Mutating a minibinder against a KTSC domain-containing protein

A tryptophan in a loop between two helices marks this site on a KTSC domain-containing protein from unclassified Candidatus Hydrogenedentes. Those helices and the end of the target's chain supply most of the remaining surface. The binder is a helical miniprotein of 86 residues.

Target sequence: MKTTAMASLKRITSAQMEAEHQALLRAFVYDAEGNTLTLHIRYPYEVDLDTIQTPSDLLGQVHHLSMKAWMTNVHLHFFIQRVCEIKEWNIYR

Starting binder: MSIYYFFQPNKRDVVLELALAILENSDNPDAKEAYKEASEAAEDLKGVFEEEMEKATSEEEQKLVVEIFKNGMDKIFKKIKKALKQ

This is the structural model for those sequences.
């Protein structure tokens, strides 16, 4: 498989990319019965997806999460991705 | 070293990118104007940040430039939130 040289940030192999993606998937646990997404970054942080009914609601939640000291840009971006996948939203296109 | 700050977007960049995407796809005329203004302000702020980070010679100067950038991004975000409430 090809090795991707990221633009000066870091160089990772396709095996490392897959491992990082799987780690993100494990850190974000969706419970369909409760419609909750639990973020296992520093400690379990539960988000009730019923409180996210519009993209504007998502923005409000993302802004709130961004203020948490334990939140990183990588996990915040993945939170958006997961919520849009679960909601079947196409906000970026 | 200072160049690496440009390649590591902070959490505010993630928030702003989402806000701009929502604003761009709104059918509200006020949102279209807000999108244009926010996009231009963000581009200008990033340009100033890149220039000031290159000129910064100490960790203290770099922290100041980062703080100014964060504050500027927060102001842009607040304008976007206001436009989305309409």

All structures and outcomes here are computed, with each mutation's effect inferred from a modelled complex rather than measured. Each step mutates the incumbent, the best binder so far, and is compared with it. Mutations carry forward only when they produce a new incumbent.

1. What does A21I do in the binder's first helix? Prediction: it underperforms in silico and is dropped. Alanine rests against target Y92, and isoleucine reaches target I91 as well. However, the binder settles in a different position, and its L18 loses touch with target I91. The larger, branched side chain may crowd a spot where a methyl group already fits.

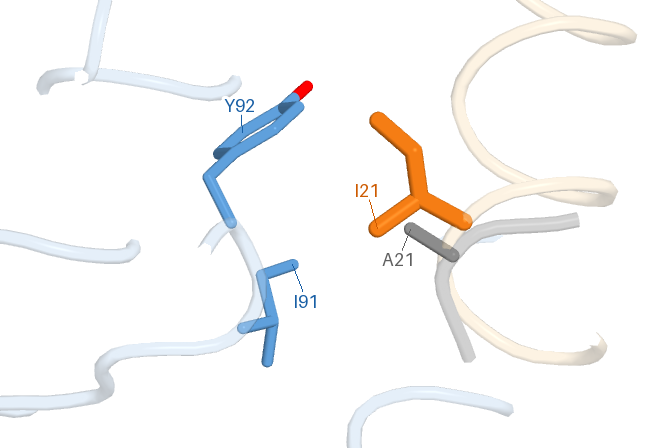
Binder mutation A21I beside target I91 and Y92, with the old side chain in gray, the new one in orange and target residues in blue. The close-ups each come from a single predicted structure, whose polar contacts are dashed; some don't hold up in repeat predictions, and the text doesn't count them.

2. How does F77Y, in the third helix, fare? Prediction: affinity is expected to be higher, and this becomes the incumbent. Both rings lie against target L59 and H63, so the added hydroxyl preserves the aromatic contact. Elsewhere, binder K81 gains hydrogen bonds to target S56, including its backbone. The hydroxyl has no evident partner of its own, so the benefit may be indirect.

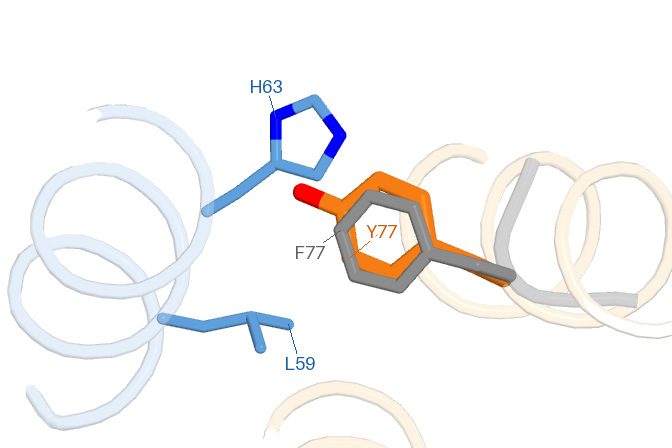
Binder mutation F77Y with target L59 and H63.

3. What follows from K81Q, a turn further along that helix? Prediction: the change is predicted to destabilize the complex. Lysine hydrogen bonds to target S56 and leans on target L59, whereas glutamine keeps no lasting contact. Glutamine can also donate hydrogen bonds, but it is shorter and uncharged, and may simply fall short of the serine. K81 stays.

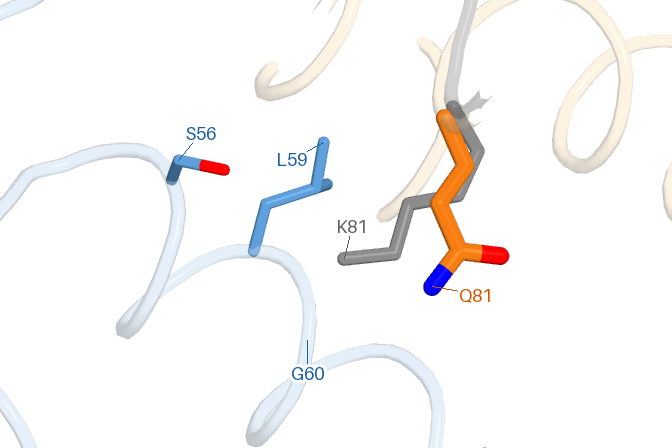
Binder mutation K81Q near target S56, L59 and G60.

4. What happens with L18I, in the first helix? Prediction: the modelled effect is negative. Leucine nestles among target L58, L59, V62, I80, I91 and Y92. Isoleucine keeps target V62, I80 and Y92 but loses the rest. The two side chains are isomers, which suggests that shape matters in this hydrophobic pocket: branching next to the backbone seems to fill it less well.

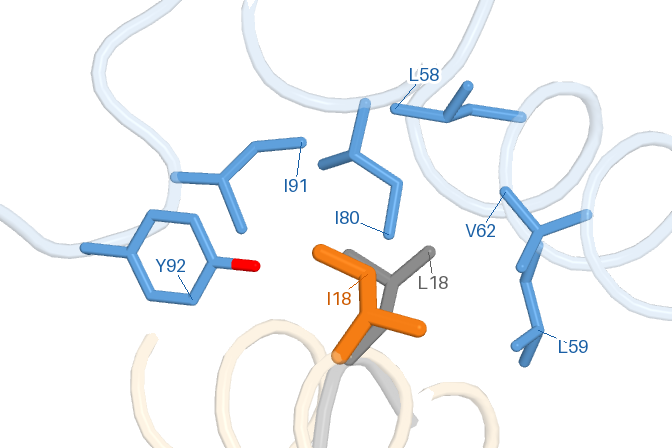
Binder mutation L18I among target L58, L59, V62, I80, I91 and Y92.

5. How does the pair E17Y+K81Q compare? Prediction: it underperforms the incumbent in silico. Binder E17 lies against target Y92, which the new tyrosine only grazes, and Q81 again gives up target S56 and L59. The binder moves, and the backbone of its Q8 gains a hydrogen bond to target N73. Since K81Q is unfavorable alone, this result says little about E17Y.

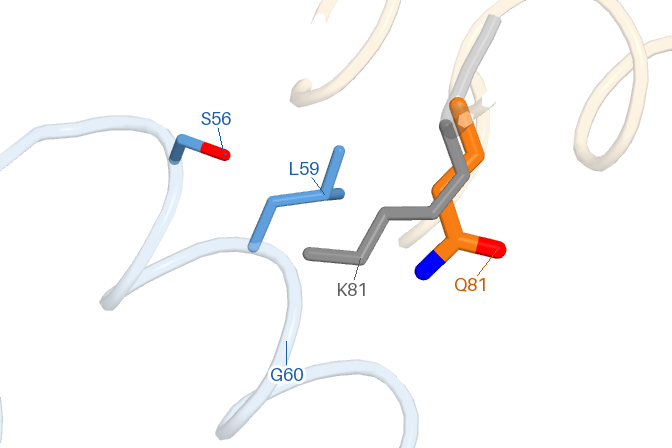
K81Q, one mutation of the binder pair, near target S56, L59 and G60.

6. What is the effect of F6N, in the loop at the start of the binder? Prediction: computed affinity is essentially unchanged, and the incumbent stands. Neither phenylalanine nor asparagine makes lasting contact with the target, which probably explains why such different side chains are interchangeable. Binder K81 loses its hydrogen bond to the backbone of target S56 without apparent cost.

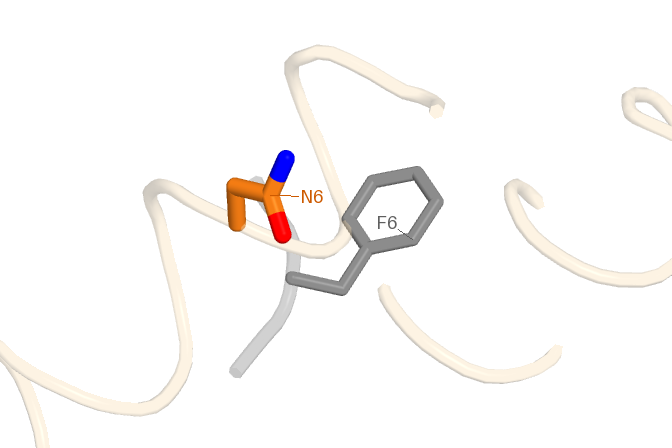
Binder mutation F6N, with the old binder overlaid on the new pose and no target residue close enough to draw.

7. What does K11Q do, early in the first helix? Prediction: affinity is expected to be lower. Lysine hydrogen bonds to the backbones of target S66, K68 and M71, where a helix gives way to a loop. Glutamine stays in the same niche but, of those bonds, keeps only the one to M71. An ammonium group can serve several carbonyl oxygens at once, and a neutral amide is probably a poor substitute.

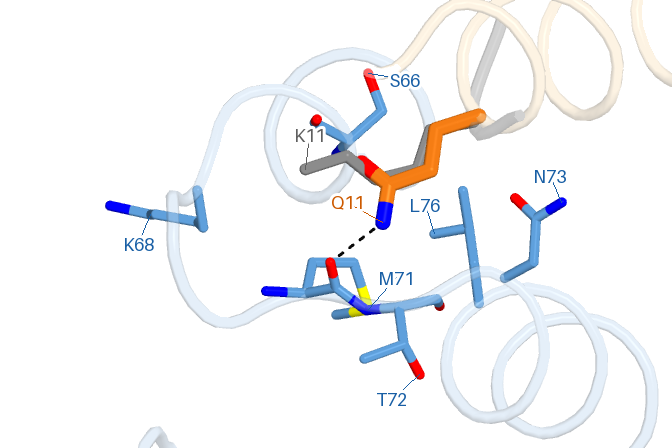
Binder mutation K11Q with target S66, K68, M71, T72, N73 and L76.

8. What about L18M+L84F, in the first and third helices? Prediction: the pair is predicted to destabilize the complex severely. In the incumbent, L18 fills the hydrophobic pocket and L84 just brushes target S56 and L59. The mutant cannot be placed reliably on the target, so its contacts offer no explanation. Flexible methionine, bulky phenylalanine or both could be responsible.

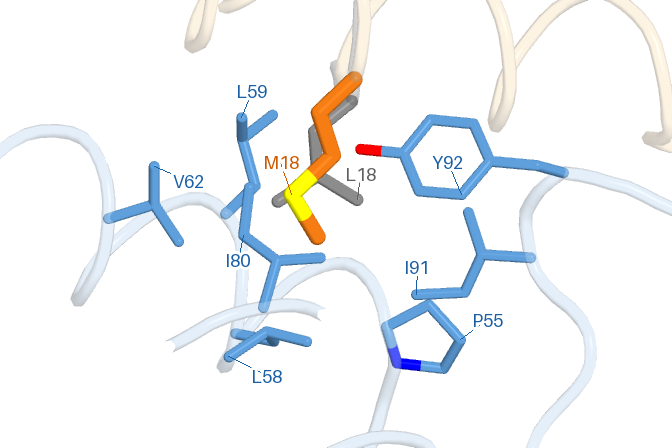
L18M, one mutation of the binder pair, with target P55, L58, L59, V62, I80, I91 and Y92.

9. How does R12Y+V14I, both in the first helix, fare? Prediction: it outperforms the incumbent in silico and replaces it. R12 has no lasting partner, whereas tyrosine hydrogen bonds to target H63 and lies against it and target M67. I14 keeps valine's neighbors, target N73, L76 and H77. Binder I3 and F7 also reach target A69, and binder Q8 meets target T72, although binder L18 loses target I80. Tyrosine's ring and hydroxyl suit a histidine partner, but neither mutation is tested alone, so the credit goes to the pair.

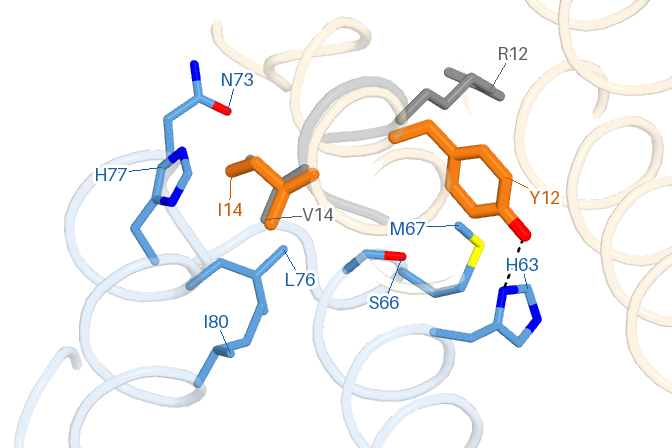
Binder mutations R12Y+V14I with target H63, S66, M67, N73, L76, H77 and I80.

10. What happens with K11R? Prediction: the modelled effect is negative. Arginine keeps the charge and the hydrogen bonds to the backbones of target S66, K68 and M71, yet loses contact with target T72 and N73. Binder I3, F7 and Q8 also leave their partners in the target loop. Charge and hydrogen bonding are apparently not enough, and the broad guanidinium group may fit less snugly than lysine's compact tip.

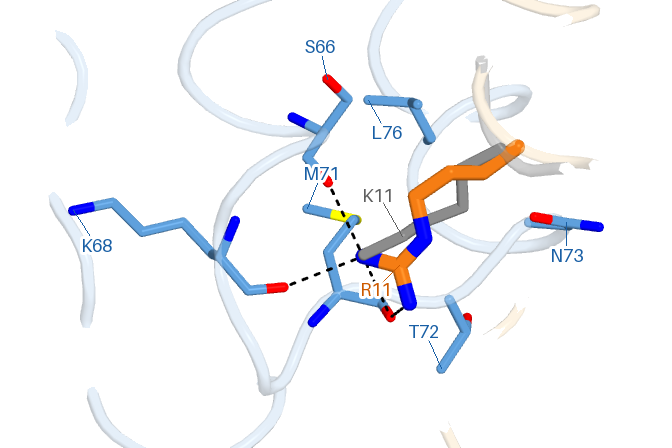
Binder mutation K11R with target S66, K68, M71, T72, N73 and L76.

11. What does I3K do, near the binder's N-terminus? Prediction: it underperforms in silico. Isoleucine touches target A69, while lysine finds no stable partner. Binder F7 and Q8 lose target A69 and T72, and binder N10 loses a hydrogen bond to target N73. A nonpolar side chain here may help hold the binder's loop against the target's, whereas a charged one would favor water.

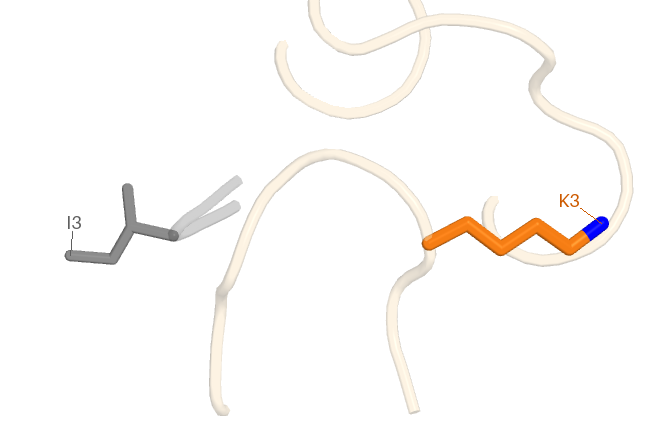
Binder mutation I3K, with the old binder overlaid on the new pose and no target residue close enough to draw.

12. How does Y77V compare with the incumbent? Prediction: computed affinity is far lower. Tyrosine spans target L59, G60 and H63, but valine reaches only H63. Binder K81 gains contact with target G60, while binder F7, K11 and I22 each lose a partner. Glycine leaves a flat patch on the target helix that a ring can cover, and valine is probably too short to do so.

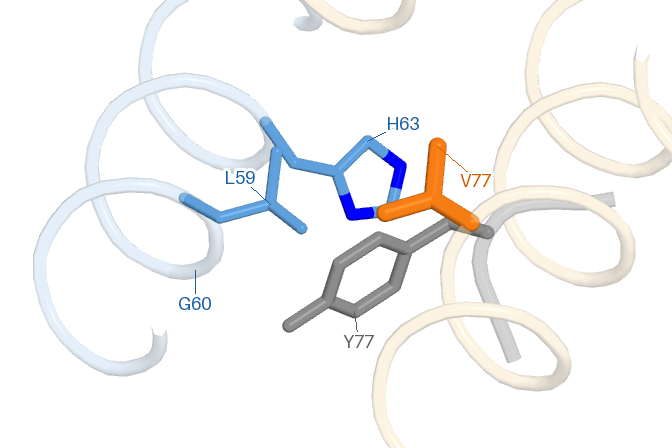
Binder mutation Y77V with target L59, G60 and H63.

13. What comes of A34L, in the second helix? Prediction: the computed effect is positive, and this is the new incumbent. Neither alanine nor leucine holds any contact with the target. Elsewhere, binder Y4 gains target A69 and binder Q8 gains a hydrogen bond to target N73, while binder I22 loses target L59. Leucine might adjust how the binder's own helices fit together, but the contacts do not establish a cause.

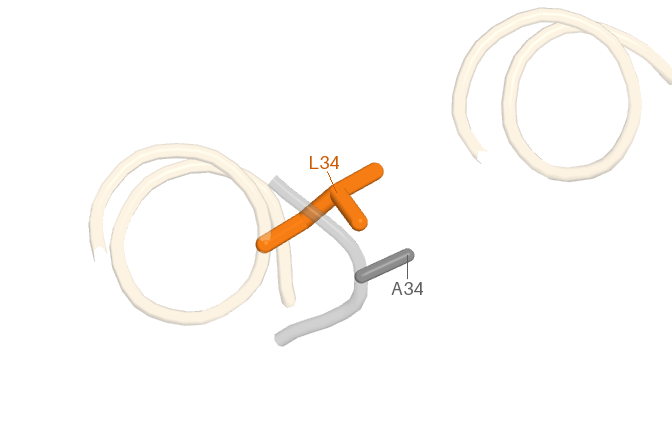
Binder mutation A34L, with no target residue close enough to draw.

14. What does N10T do, near the start of the first helix? Prediction: it performs on a par with the incumbent in silico, so N10 stays. Asparagine and threonine both hydrogen bond to target N73, suggesting that either small polar group can do the job. Added contacts of binder K11 with target L76 and binder L18 with target I80 bring no clear benefit.

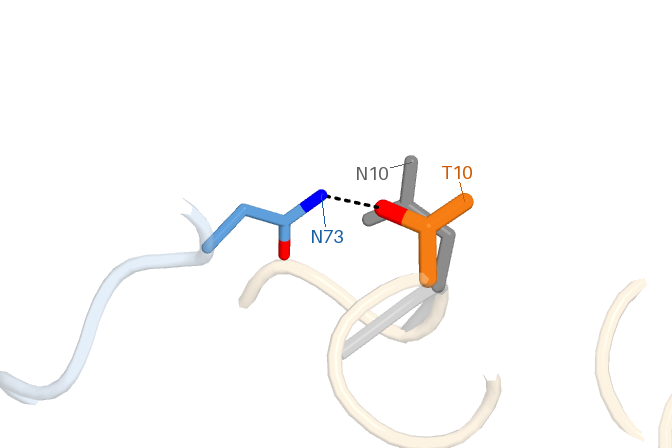
Binder mutation N10T beside target N73.

15. How does I3L+Y77E fare? Prediction: it is predicted to destabilize the complex strongly. Binder I3 now lies against target R42, A69 and W70, all of which leucine gives up. Glutamate at position 77 keeps target H63 but loses target L59 and G60, and binder Y4, F7 and Q8 lose contacts with the target loop. Losing the ring is a plausible cause, given Y77V, but the contribution of I3L cannot be separated.

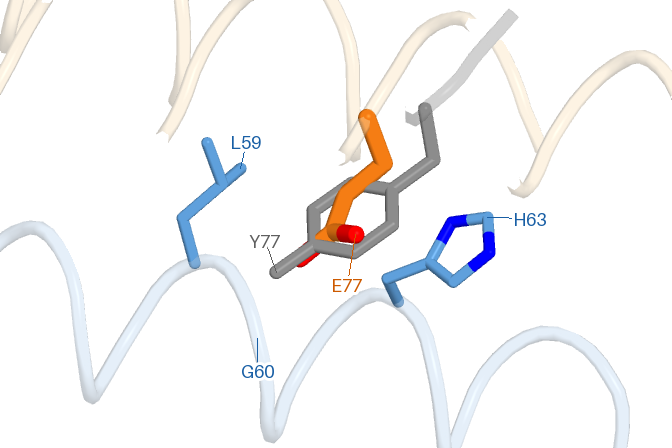
Y77E, one mutation of the binder pair, with target L59, G60 and H63.

16. What does K11R do now that the binder carries L34? Prediction: the modelled effect is strongly negative. Once again arginine keeps the bonds to the backbones of target S66, K68 and M71 but loses target T72 and N73. Binder I3 parts from target W70, and binder Y4 and F7 from target A69. New contacts at binder I14 and K81 do not compensate. The repeated pattern suggests that the fit at position 11 influences how the binder's loop lies.

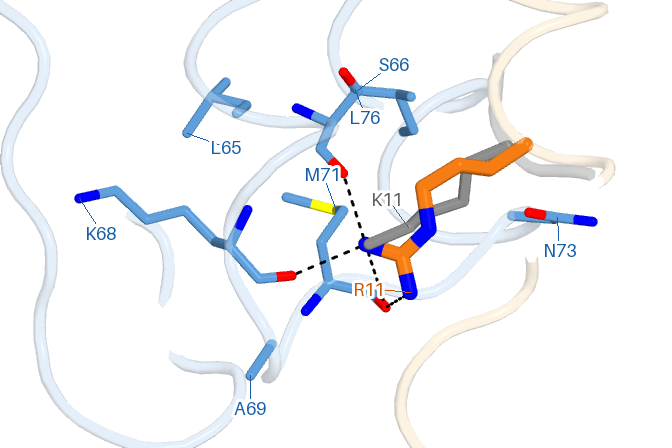
Binder mutation K11R with target L65, S66, K68, A69, M71, N73 and L76.

17. What follows from F7E+L18E, in the loop and first helix? Prediction: affinity is expected to be much lower. Binder F7 rests on target A69, whereas E7 merely skims target N73. E18 keeps target L59 and Y92, even hydrogen bonding to the tyrosine, but loses target L58, V62 and I91. Binder I3 also detaches. Placing a carboxylate in a hydrophobic pocket is probably costly, though either mutation could contribute.

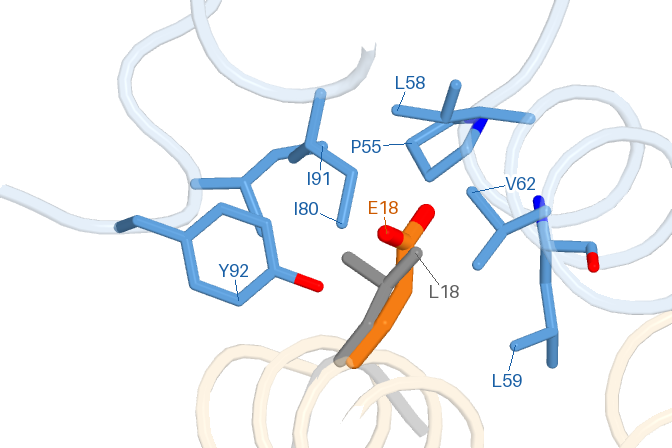
L18E, one mutation of the binder pair, with target P55, L58, L59, V62, I80, I91 and Y92.

18. How does K11Y compare? Prediction: it underperforms by a wide margin in silico. Tyrosine touches target S66, M71, T72 and N73, but of lysine's hydrogen bonds it retains only the one to the backbone of M71. Binder I3 loses target R42 and W70, and binder Y4 loses target A69. Together with the glutamine and arginine results, this suggests that the niche needs both a positive charge and a slender shape.

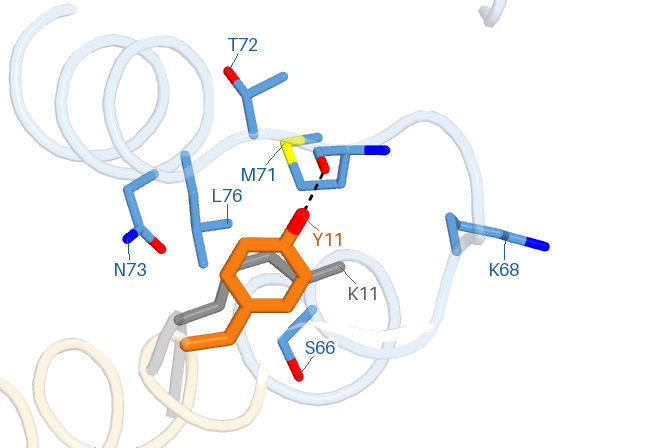
Binder mutation K11Y with target S66, K68, M71, T72, N73 and L76.

19. What is the effect of I80R, in the binder's third helix? Prediction: computed affinity falls sharply. The isoleucine only brushes target L59, and arginine makes no lasting contact. Binder K11 gains target L76, but binder I3 and Y4 lose partners. So faint a direct contact hardly explains the loss. The isoleucine may instead support the binder's own core, where a charge would be disruptive.

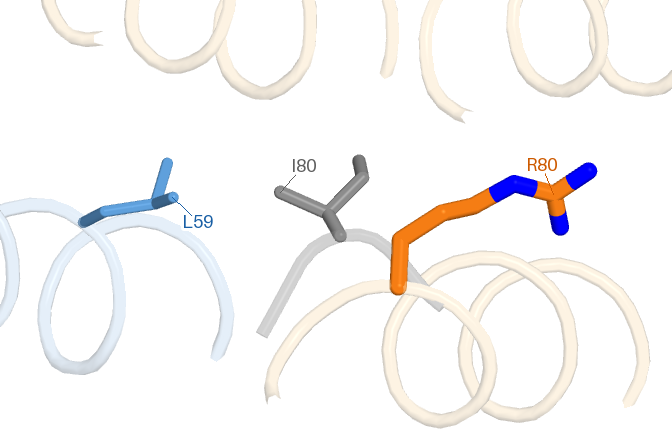
Binder mutation I80R near target L59.

The best design is the incumbent from step 13, carrying R12Y+V14I+A34L+F77Y. It far outperforms the starting binder in silico, and its interface is modelled with confidence.

Final binder: MSIYYFFQPNKYDIVLELALAILENSDNPDAKELYKEASEAAEDLKGVFEEEMEKATSEEEQKLVVEIFKNGMDKIYKKIKKALKQ

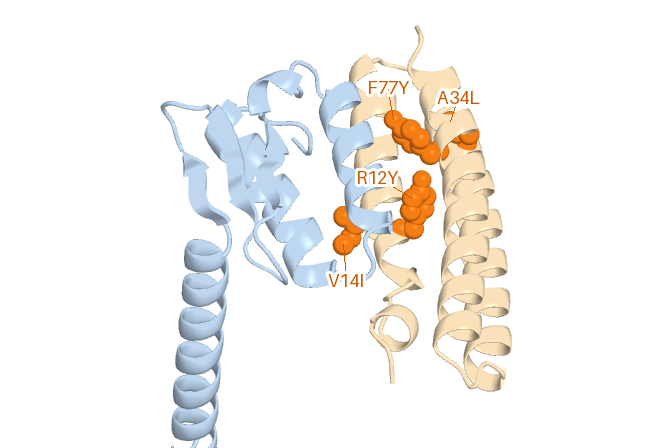
The whole final complex, with the target in pale blue, the binder in pale orange and the side chains that differ from the start as orange spheres.

The predictions favor an interface built around three binder positions. Position 11 calls for lysine, whose slim, charged side chain reaches the backbones of target S66, K68 and M71. Position 18 is best served by leucine, in the pocket lined by target L58, L59, V62, I91 and Y92. Position 77 needs an aromatic ring across target L59, G60 and H63, with tyrosine preferred to phenylalanine.

Around these, the models favor binder Y12, beside target H63, together with I14, beside target N73 and L76. They also favor isoleucine at position 3 against the loop bearing target A69 and W70, a small residue at 21, and lysine over glutamine at 81. Leucine at 34 and isoleucine at 80 seem to help indirectly, while positions 6 and 10 tolerate the changes tried.

The predictions argue against even conservative replacements for binder K11 and L18, against removing the ring at 77 or adding bulk at 21, and against charge at positions 3 and 80. Glutamate at 7, 18 or 77 is also suspect, although it is tested only in pairs.